# Mutating a minibinder against a RelE/ParE family toxin

A tyrosine on a helix near the target's C-terminus marked one side of the binding site, which stretched across a β-sheet to a helix near the N-terminus. The target was a bacterial RelE/ParE family toxin from a type II toxin-antitoxin system, and the design was a 63-residue minibinder. Nothing was measured: all structures and outcomes here were computed predictions.

Target sequence: MDSLNSKQAQKVAWVLQLVEELEVVPTTYLKKLVSTDDIWEIRVQVSGSIFRLLGFFDHDNLVILNHGFQKKTQKTPPKEIKIAESRKKDYLQRKPL

Starting binder: RKIKYIYIILLLFYEKKKGGFKMSKKQEDVYNEVYELALKGRKISKEQMKIMIEILFEALKAQ

A model of the two together, with the target as the first chain:
């Protein structure tokens, strides 16, 4: 069993619980990405690394579409954003009318 | 902005993800249940969320 993965999973769960509980979520945890198709980013810091979960709001529900692991940079790579935007379109096309 | 529900939807599995990622039968069942609940805007359980987070990290390791 990989103890680092367990710590990462626990921290992600903790951040998601926090994001769901708070009336106003600090931008340290949740931020709308500028110049995107309304993509939002959840940031989770674990053991000096940053996980980024990308999603969008379907009404008041946050739908997480992908993830990335970044060691050095503060910016979400444009490729990850394009993937999330593509998955958002696919998700929305599958919803009942 | 108050968030009602959070869903983890990894469409990669149903579109035959590169990298050979495989889910157990239990993980597949939960994934399908969560996907259906998300489309209907319904609450998922703590156990379902825990399993979806496990799936998330298993997918990350396959990259």
């Amino acid at each position: 069993m990989d103890s680092l993965n367990s710590k990462q999973a626990q921290k992600v769960a903790w951040v998601l619980q926090l994001v769901e509980e708070l009336e106003v979520v600090p931008t340290t945890y949740l931020k709308k990405l500028v110049s995107t198709d309304d993509i939002w980013e959840i940031r989770v810091q674990v053991s000096g690394s940053i996980f980024r979960l990308l999603g969008f709001f379907d009404h008041d529900n946050l739908v997480i579409l992908n993830h990335g692991f970044q060691k050095k940079t503060q910016k979400t790579p444009p490729k990850e954003i394009k993937i999330a935007e593509s998955r958002k379109k696919d998700y929305l096309q599958r919803k009942p009318l | 902005r108050k968030i009602k529900y959070i869903y983890i939807i990894l469409l990669l599995f149903y579109e035959k993800k590169k990298g050979g990622f495989k889910m157990s039968k239990k993980q597949e069942d939960v994934y399908n249940e969560v996907y259906e609940l998300a489309l209907k805007g319904r609450k998922i359980s703590k156990e379902q969320m825990k399993i979806m987070i496990e799936i998330l990290f298993e997918a990350l390791k396959a990259q």

In the starting model, the binder's strand paired with the target's at Leu62 and Ile64. Its first helix met target Tyr91, and its second lay against target Val12, Phe51 and His67. Each variant was made from, and compared with, the parent, meaning the best design up to that point.

## 1. Leu56→Ile

Leu56, in the binder's second helix, rested against target His67. Set against the parent, the variant was predicted to be a weaker binder. Ile56 kept His67 and also reached target Phe51, so the contacts did not explain the loss. A β-branched residue may have suited the helix less well.

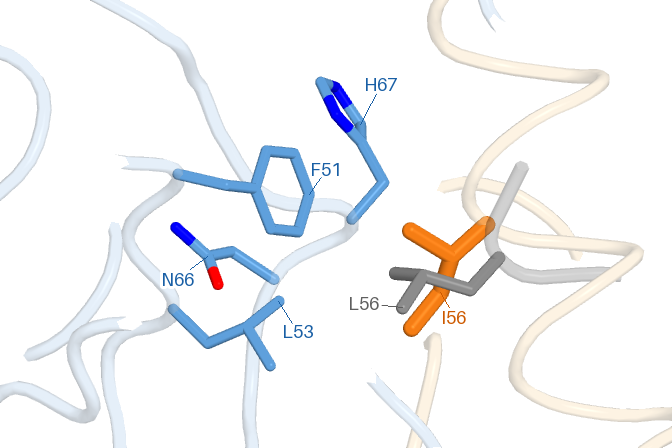
Leu56→Ile near target Phe51 and His67, with the old side chain gray, the new one orange and target residues blue. Throughout, dashed lines are the polar contacts of just the one model drawn; the text counts only contacts that most of the models share.

## 2. Ile3→Phe and Ile9→Leu

In the loops flanking the binder's strand, Ile3 touched target Phe57 and Leu62, while Ile9 touched Val63 and Tyr91 and paired with the Ile64 backbone. Predicted affinity declined. Leu9 kept the same partners, whereas Phe3 traded Leu62 for target Val19, Glu20 and Asp60, and neighbouring binder Lys2 lost its contacts. The ring may have been too bulky, though neither mutation was tested alone.

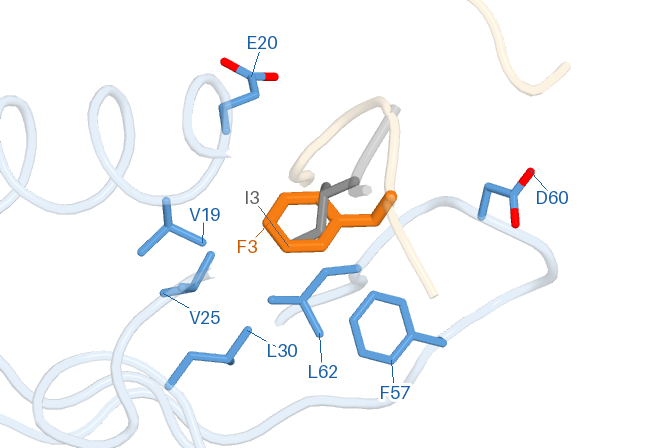
Ile3→Phe with target Val19, Glu20, Phe57, Asp60 and Leu62.

## 3. Phe57→Leu

The binder's own Phe57, in the second helix, lay against target Gln8, Ala9, Val12 and Phe51. The computed comparison with the parent came out about even, and the mutation was not kept. Leu57 retained only Gln8 and Ala9, but new contacts from binder Leu56 and Gln63 may have compensated.

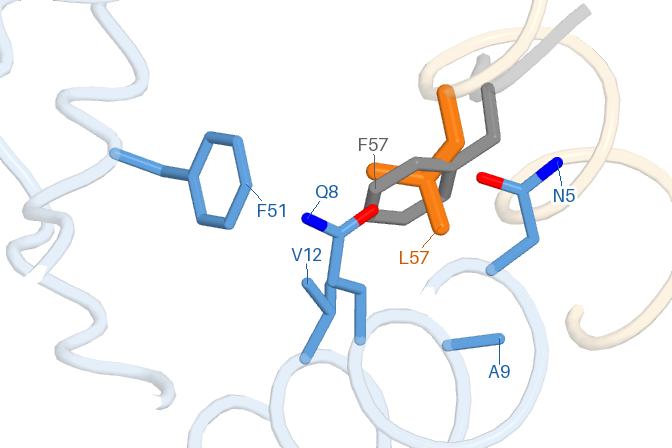
Binder Phe57→Leu with target Gln8, Ala9, Val12 and Phe51.

## 4. Glu15→Lys and Leu60→Lys

Binder Glu15 sat in a loop with no lasting target partner, and Leu60, in the second helix, touched target Phe51 and His67. Modelled recognition of the target roughly equalled that of the parent, which stayed in place. Lys15 remained free and Lys60 kept both partners, probably through the hydrocarbon part of its side chain.

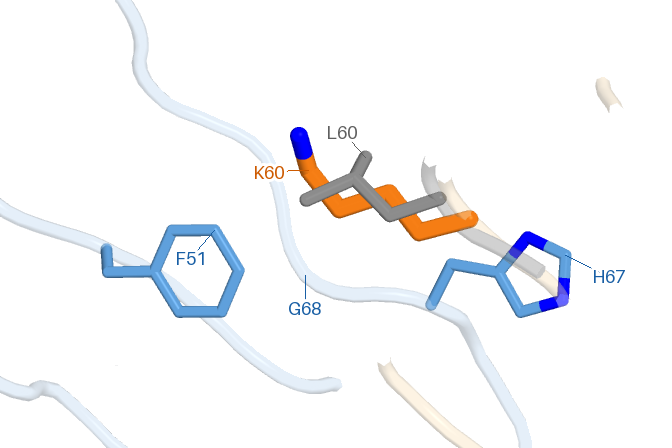
Leu60→Lys with target Phe51, His67 and Gly68.

## 5. Ile3→His

Binder Ile3 sat against the hydrophobic target residues Phe57 and Leu62. The variant was predicted to be a far weaker binder than the parent. His3 only grazed target Asp60, and binder Arg1 and Lys2 lost hydrogen bonds. A polar ring probably could not anchor the N-terminus on this nonpolar patch.

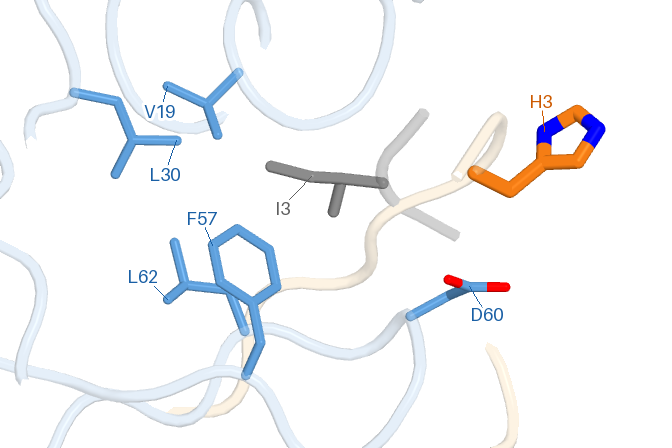
Ile3→His with target Phe57, Asp60 and Leu62.

## 6. Ile8→Glu and Leu11→Glu

Ile8, in the binder's strand, touched target Ile64, and Leu11, in the following loop, touched Arg87 and Asp90. Predicted affinity fell sharply. The binder could not be placed reliably, so its new contacts were unknown. Negative charge beside nonpolar Ile64 or acidic Asp90 could have been responsible.

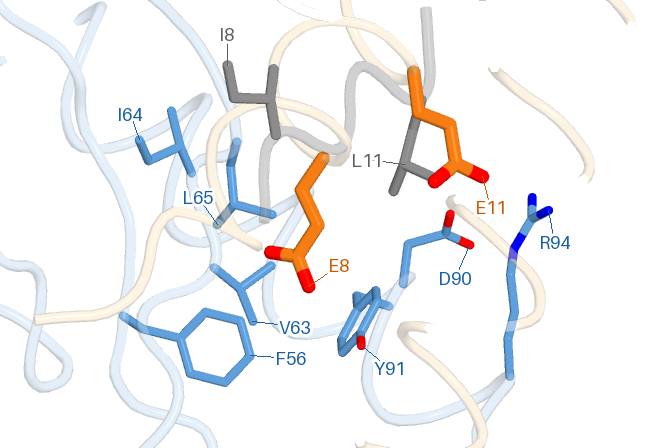
Ile8→Glu and Leu11→Glu laid onto the parent's pose, with target Ile64, Asp90 and Tyr91.

## 7. Lys4→Tyr and Leu39→Thr

Binder Lys4, just before the strand, lay along target Asp60 and paired with its backbone, while Leu39, in the first helix, touched Tyr91 and Lys95. The computed result was far worse than the parent's. Tyr4 merely brushed target Leu62, Thr39 had no consistent partner, and binder Ala38 lost its hydrogen bond to Tyr91. Losing either the backbone pairing or the hydrophobic cover on Tyr91 might have accounted for this.

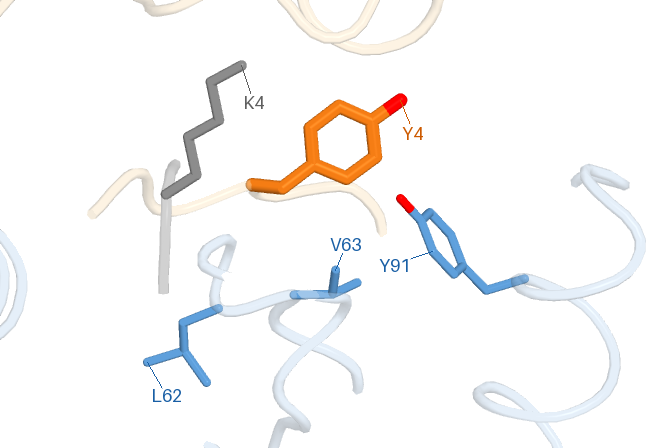
Lys4→Tyr with target Leu62, Val63 and Tyr91, the parent laid onto the new pose.

## 8. Ile9→Ser

Binder Ile9 contacted target Val63 and Tyr91 and hydrogen-bonded to the Ile64 backbone. Modelled recognition was much poorer than in the parent. Ser9 held none of these contacts, and binder Tyr5 and Ala38 lost hydrogen bonds too. Serine was probably too small and polar to hold the strand's end against this surface.

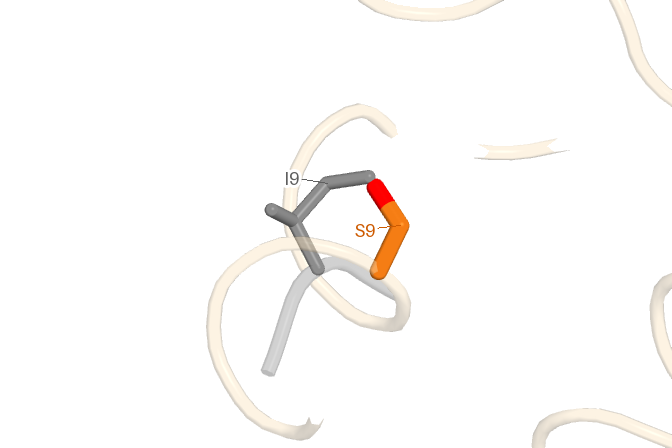
Ile9→Ser, the parent laid onto the new pose, with no target residue near enough to draw.

## 9. Tyr5→Ile and Leu12→Ala

Tyr5, in the binder's strand, touched target Asn61 and bonded through its backbone to Asn61 and Leu62, while loop residue Leu12 only skimmed Arg87. The variant was predicted to be a roughly equivalent binder and was not carried forward. Ile5 preserved the tyrosine's interactions and Ala12 made no lasting contact, suggesting that neither original side chain was essential.

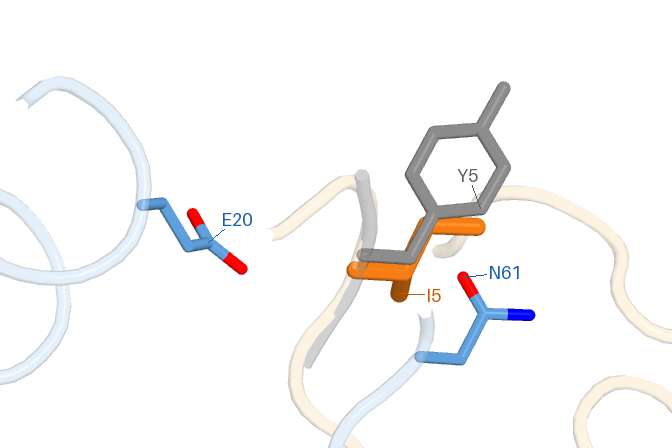
Tyr5→Ile with target Glu20 and Asn61.

## 10. Ile6→Lys

From the binder's strand, Ile6 reached target Leu16, Val19, Glu20 and Ile64. Predicted affinity dropped steeply. The binder shifted, leaving Lys6 in marginal contact with target Asp60 and Asn61 and costing binder Arg1 its hold. The largely hydrophobic groove between helix and sheet probably could not accommodate a charge.

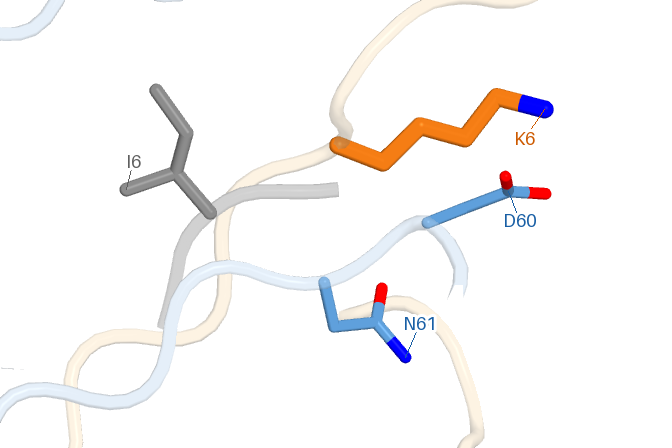
Ile6→Lys with target Asp60 and Asn61, the parent laid onto the new pose.

## 11. Tyr5→Leu

Binder Tyr5 lay against target Asn61, its backbone bonded to Asn61 and Leu62. Against the parent, the prediction came out far worse. Leu5 still touched Asn61 and paired with Leu62, but the hydrogen bond to Asn61 disappeared, as did one from binder Lys2 to target Glu20. These small changes hardly explained so large a loss. Since isoleucine had been tolerated alongside Leu12→Ala, leucine's weaker preference for strands may have contributed.

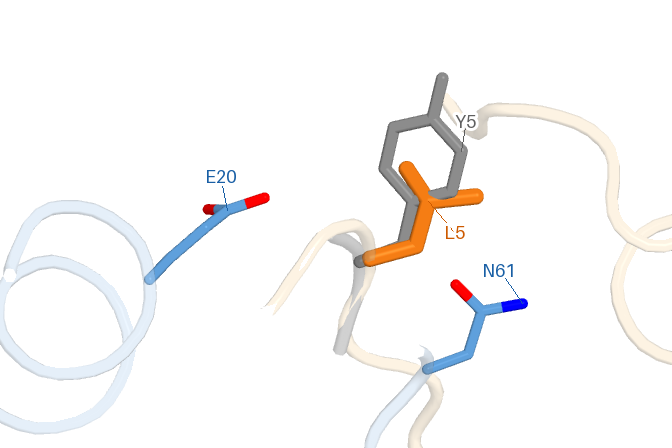
Tyr5→Leu with target Glu20 and Asn61.

## 12. Ile9→Lys

Binder Ile9 bridged target Val63 and Tyr91 at the end of the paired strand. Modelled recognition was far poorer than in the parent. Lys9 kept these partners and the backbone bond to Ile64, although binder Lys2 and Ile6 lost contacts. The likely cost was placing a charge against a nonpolar surface.

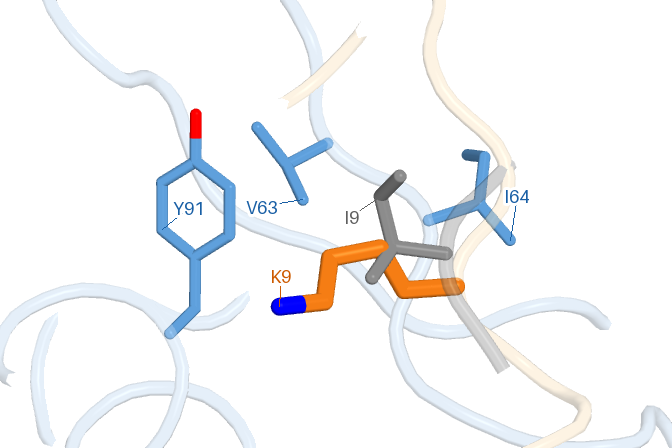
Ile9→Lys with target Val63, Ile64 and Tyr91.

## 13. Ile3→Val and Leu11→Tyr

Binder Ile3 touched target Phe57 and Leu62, and Leu11 touched Arg87 and Asp90. The variant was predicted to be a stronger binder and became the parent. Val3 settled against target Val19 and Phe57, while Tyr11 lay along Arg87, Asp90 and Tyr91, hydrogen-bonding to Asp90 and to the backbone of the other two. Binder Arg1 gained contact with target Trp40 and a salt bridge to Asp60. A compact anchor, a ring capable of hydrogen bonding, or both may have helped.

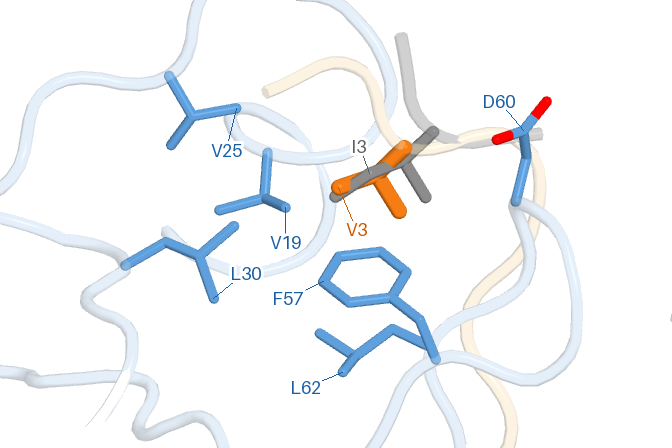
Ile3→Val with target Val19, Phe57 and Leu62.

## 14. Tyr7→Phe and Tyr11→Thr

Tyr7, in the binder's strand, touched target Asn61 and paired with Leu62 and Ile64, while Tyr11 engaged Arg87, Asp90 and Tyr91. Predicted affinity declined. Phe7 reproduced the old contacts, but Thr11 had no stable partner. That pointed to the shorter side chain at position 11, without isolating it.

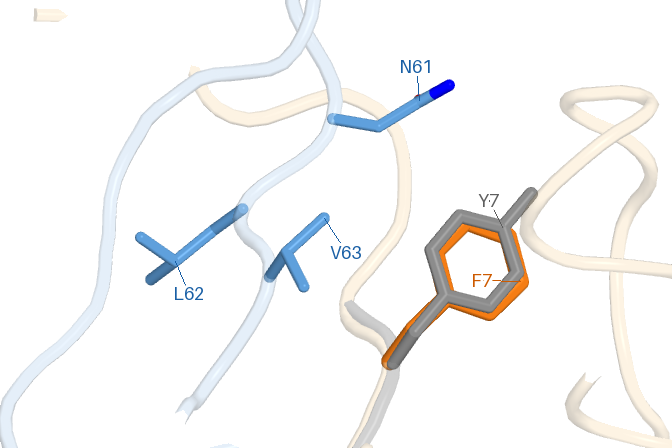
Tyr7→Phe with target Asn61, Leu62 and Val63.

## 15. Leu10→Tyr and Leu60→Ile

In this parent, binder loop residue Leu10 made only glancing contact with target Leu65, His67 and Arg87, and Leu60 rested on Phe51 and His67. The computed comparison favored the variant, and both mutations were carried forward. Tyr10 lay against His67 and hydrogen-bonded to it, Ile60 kept the leucine's partners, and binder Tyr11 lost contacts with target Arg87 and Asp90. The new bond was a plausible source of the gain, though the mutations were not separated.

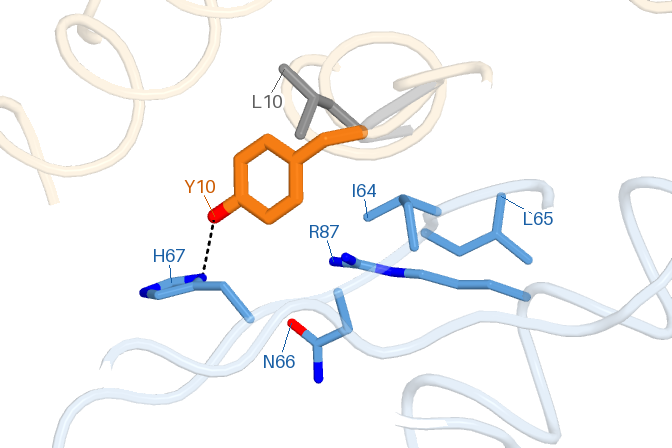
Leu10→Tyr with target Leu65, Asn66, His67 and Arg87.

## 16. Glu47→Lys

Glu47, in the binder's second helix, had no persistent contact with the target. Modelled recognition was about equal to that of the parent, which was retained. Lys47 also stayed clear of the target, which probably explained why reversing the charge mattered little.

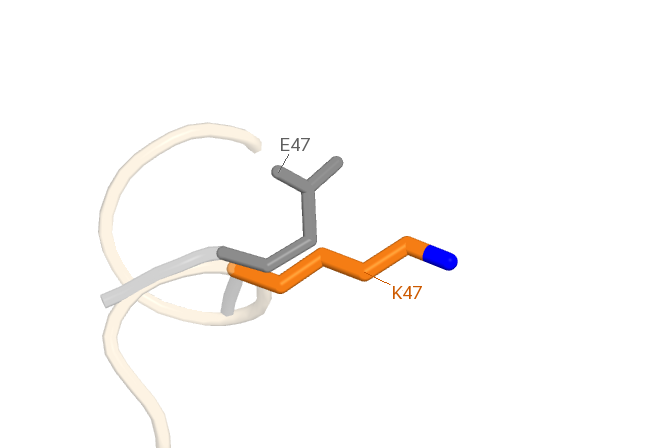
Glu47→Lys, with no target residue near enough to draw.

## 17. Lys18→Glu

Binder Lys18 lay in a loop without a regular target partner. The variant was predicted to be a stronger binder than the parent and replaced it. Glu18 had no regular partner either, so the contacts offered no explanation. Reduced repulsion within this lysine-rich loop was one possibility.

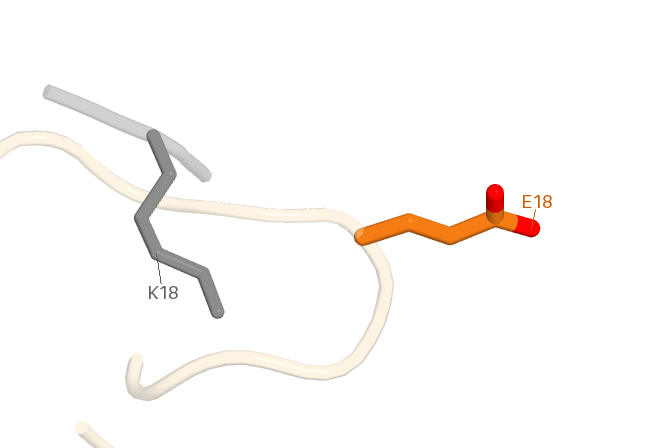
Lys18→Glu, the parent laid onto the new pose, with no target residue near enough to draw.

## The best design and what the target favored

Variant 17 was the best overall, carrying Ile3→Val, Leu10→Tyr, Leu11→Tyr, Lys18→Glu and Leu60→Ile. It was predicted to bind far better than the starting design, with a confidently modelled interface.

Final binder: RKVKYIYIIYYLFYEKKEGGFKMSKKQEDVYNEVYELALKGRKISKEQMKIMIEILFEAIKAQ

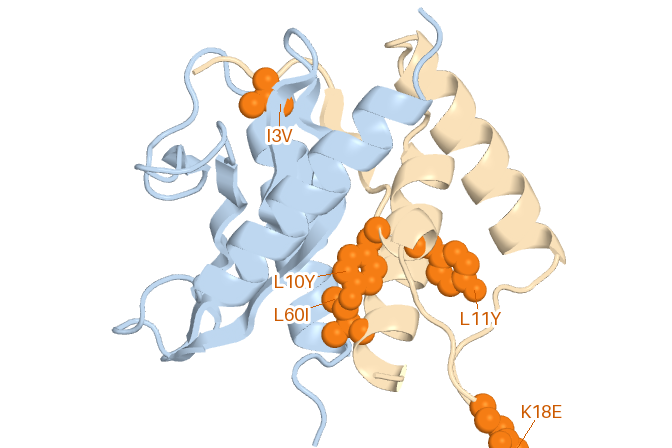
The final complex, with the target pale blue, the binder pale orange and side chains that differ from the start as orange spheres.

The predictions favored a binder whose residues 4 to 9 paired with the target backbone at Asp60, Leu62 and Ile64, secured by aliphatic side chains. These were valine or isoleucine at position 3 against target Phe57, isoleucine at 6 against Leu16 and Val19, and isoleucine at 9 against Val63 and Tyr91. Strand-favoring tyrosine or isoleucine appeared to suit position 5. At the N-terminus, binder Arg1 and Lys2 ended in salt bridges with target Asp60 and Glu23.

Tyrosines at binder positions 10 and 11 each arrived in a favored pair of mutations. Tyr10 kept its bond to target His67 in the final model, but Phe13, rather than Tyr11, covered target Arg87 and Asp90. The helices supplied hydrophobic flanks, with binder Tyr35 and Leu39 on target Tyr91, and Met49, Ile53, Leu56, Phe57 and Ile60 across the target's N-terminal helix and Phe51. Positions 57 and 60 tolerated the substitutions tried.

The predictions argued against polar or charged residues at binder positions 3, 6 and 9, leucine at 5 and isoleucine at 56. On the less specific evidence of paired mutations, they also discouraged glutamates at 8 and 11, Phe3 with Leu9, Tyr4 with Thr39, and Phe7 with Thr11.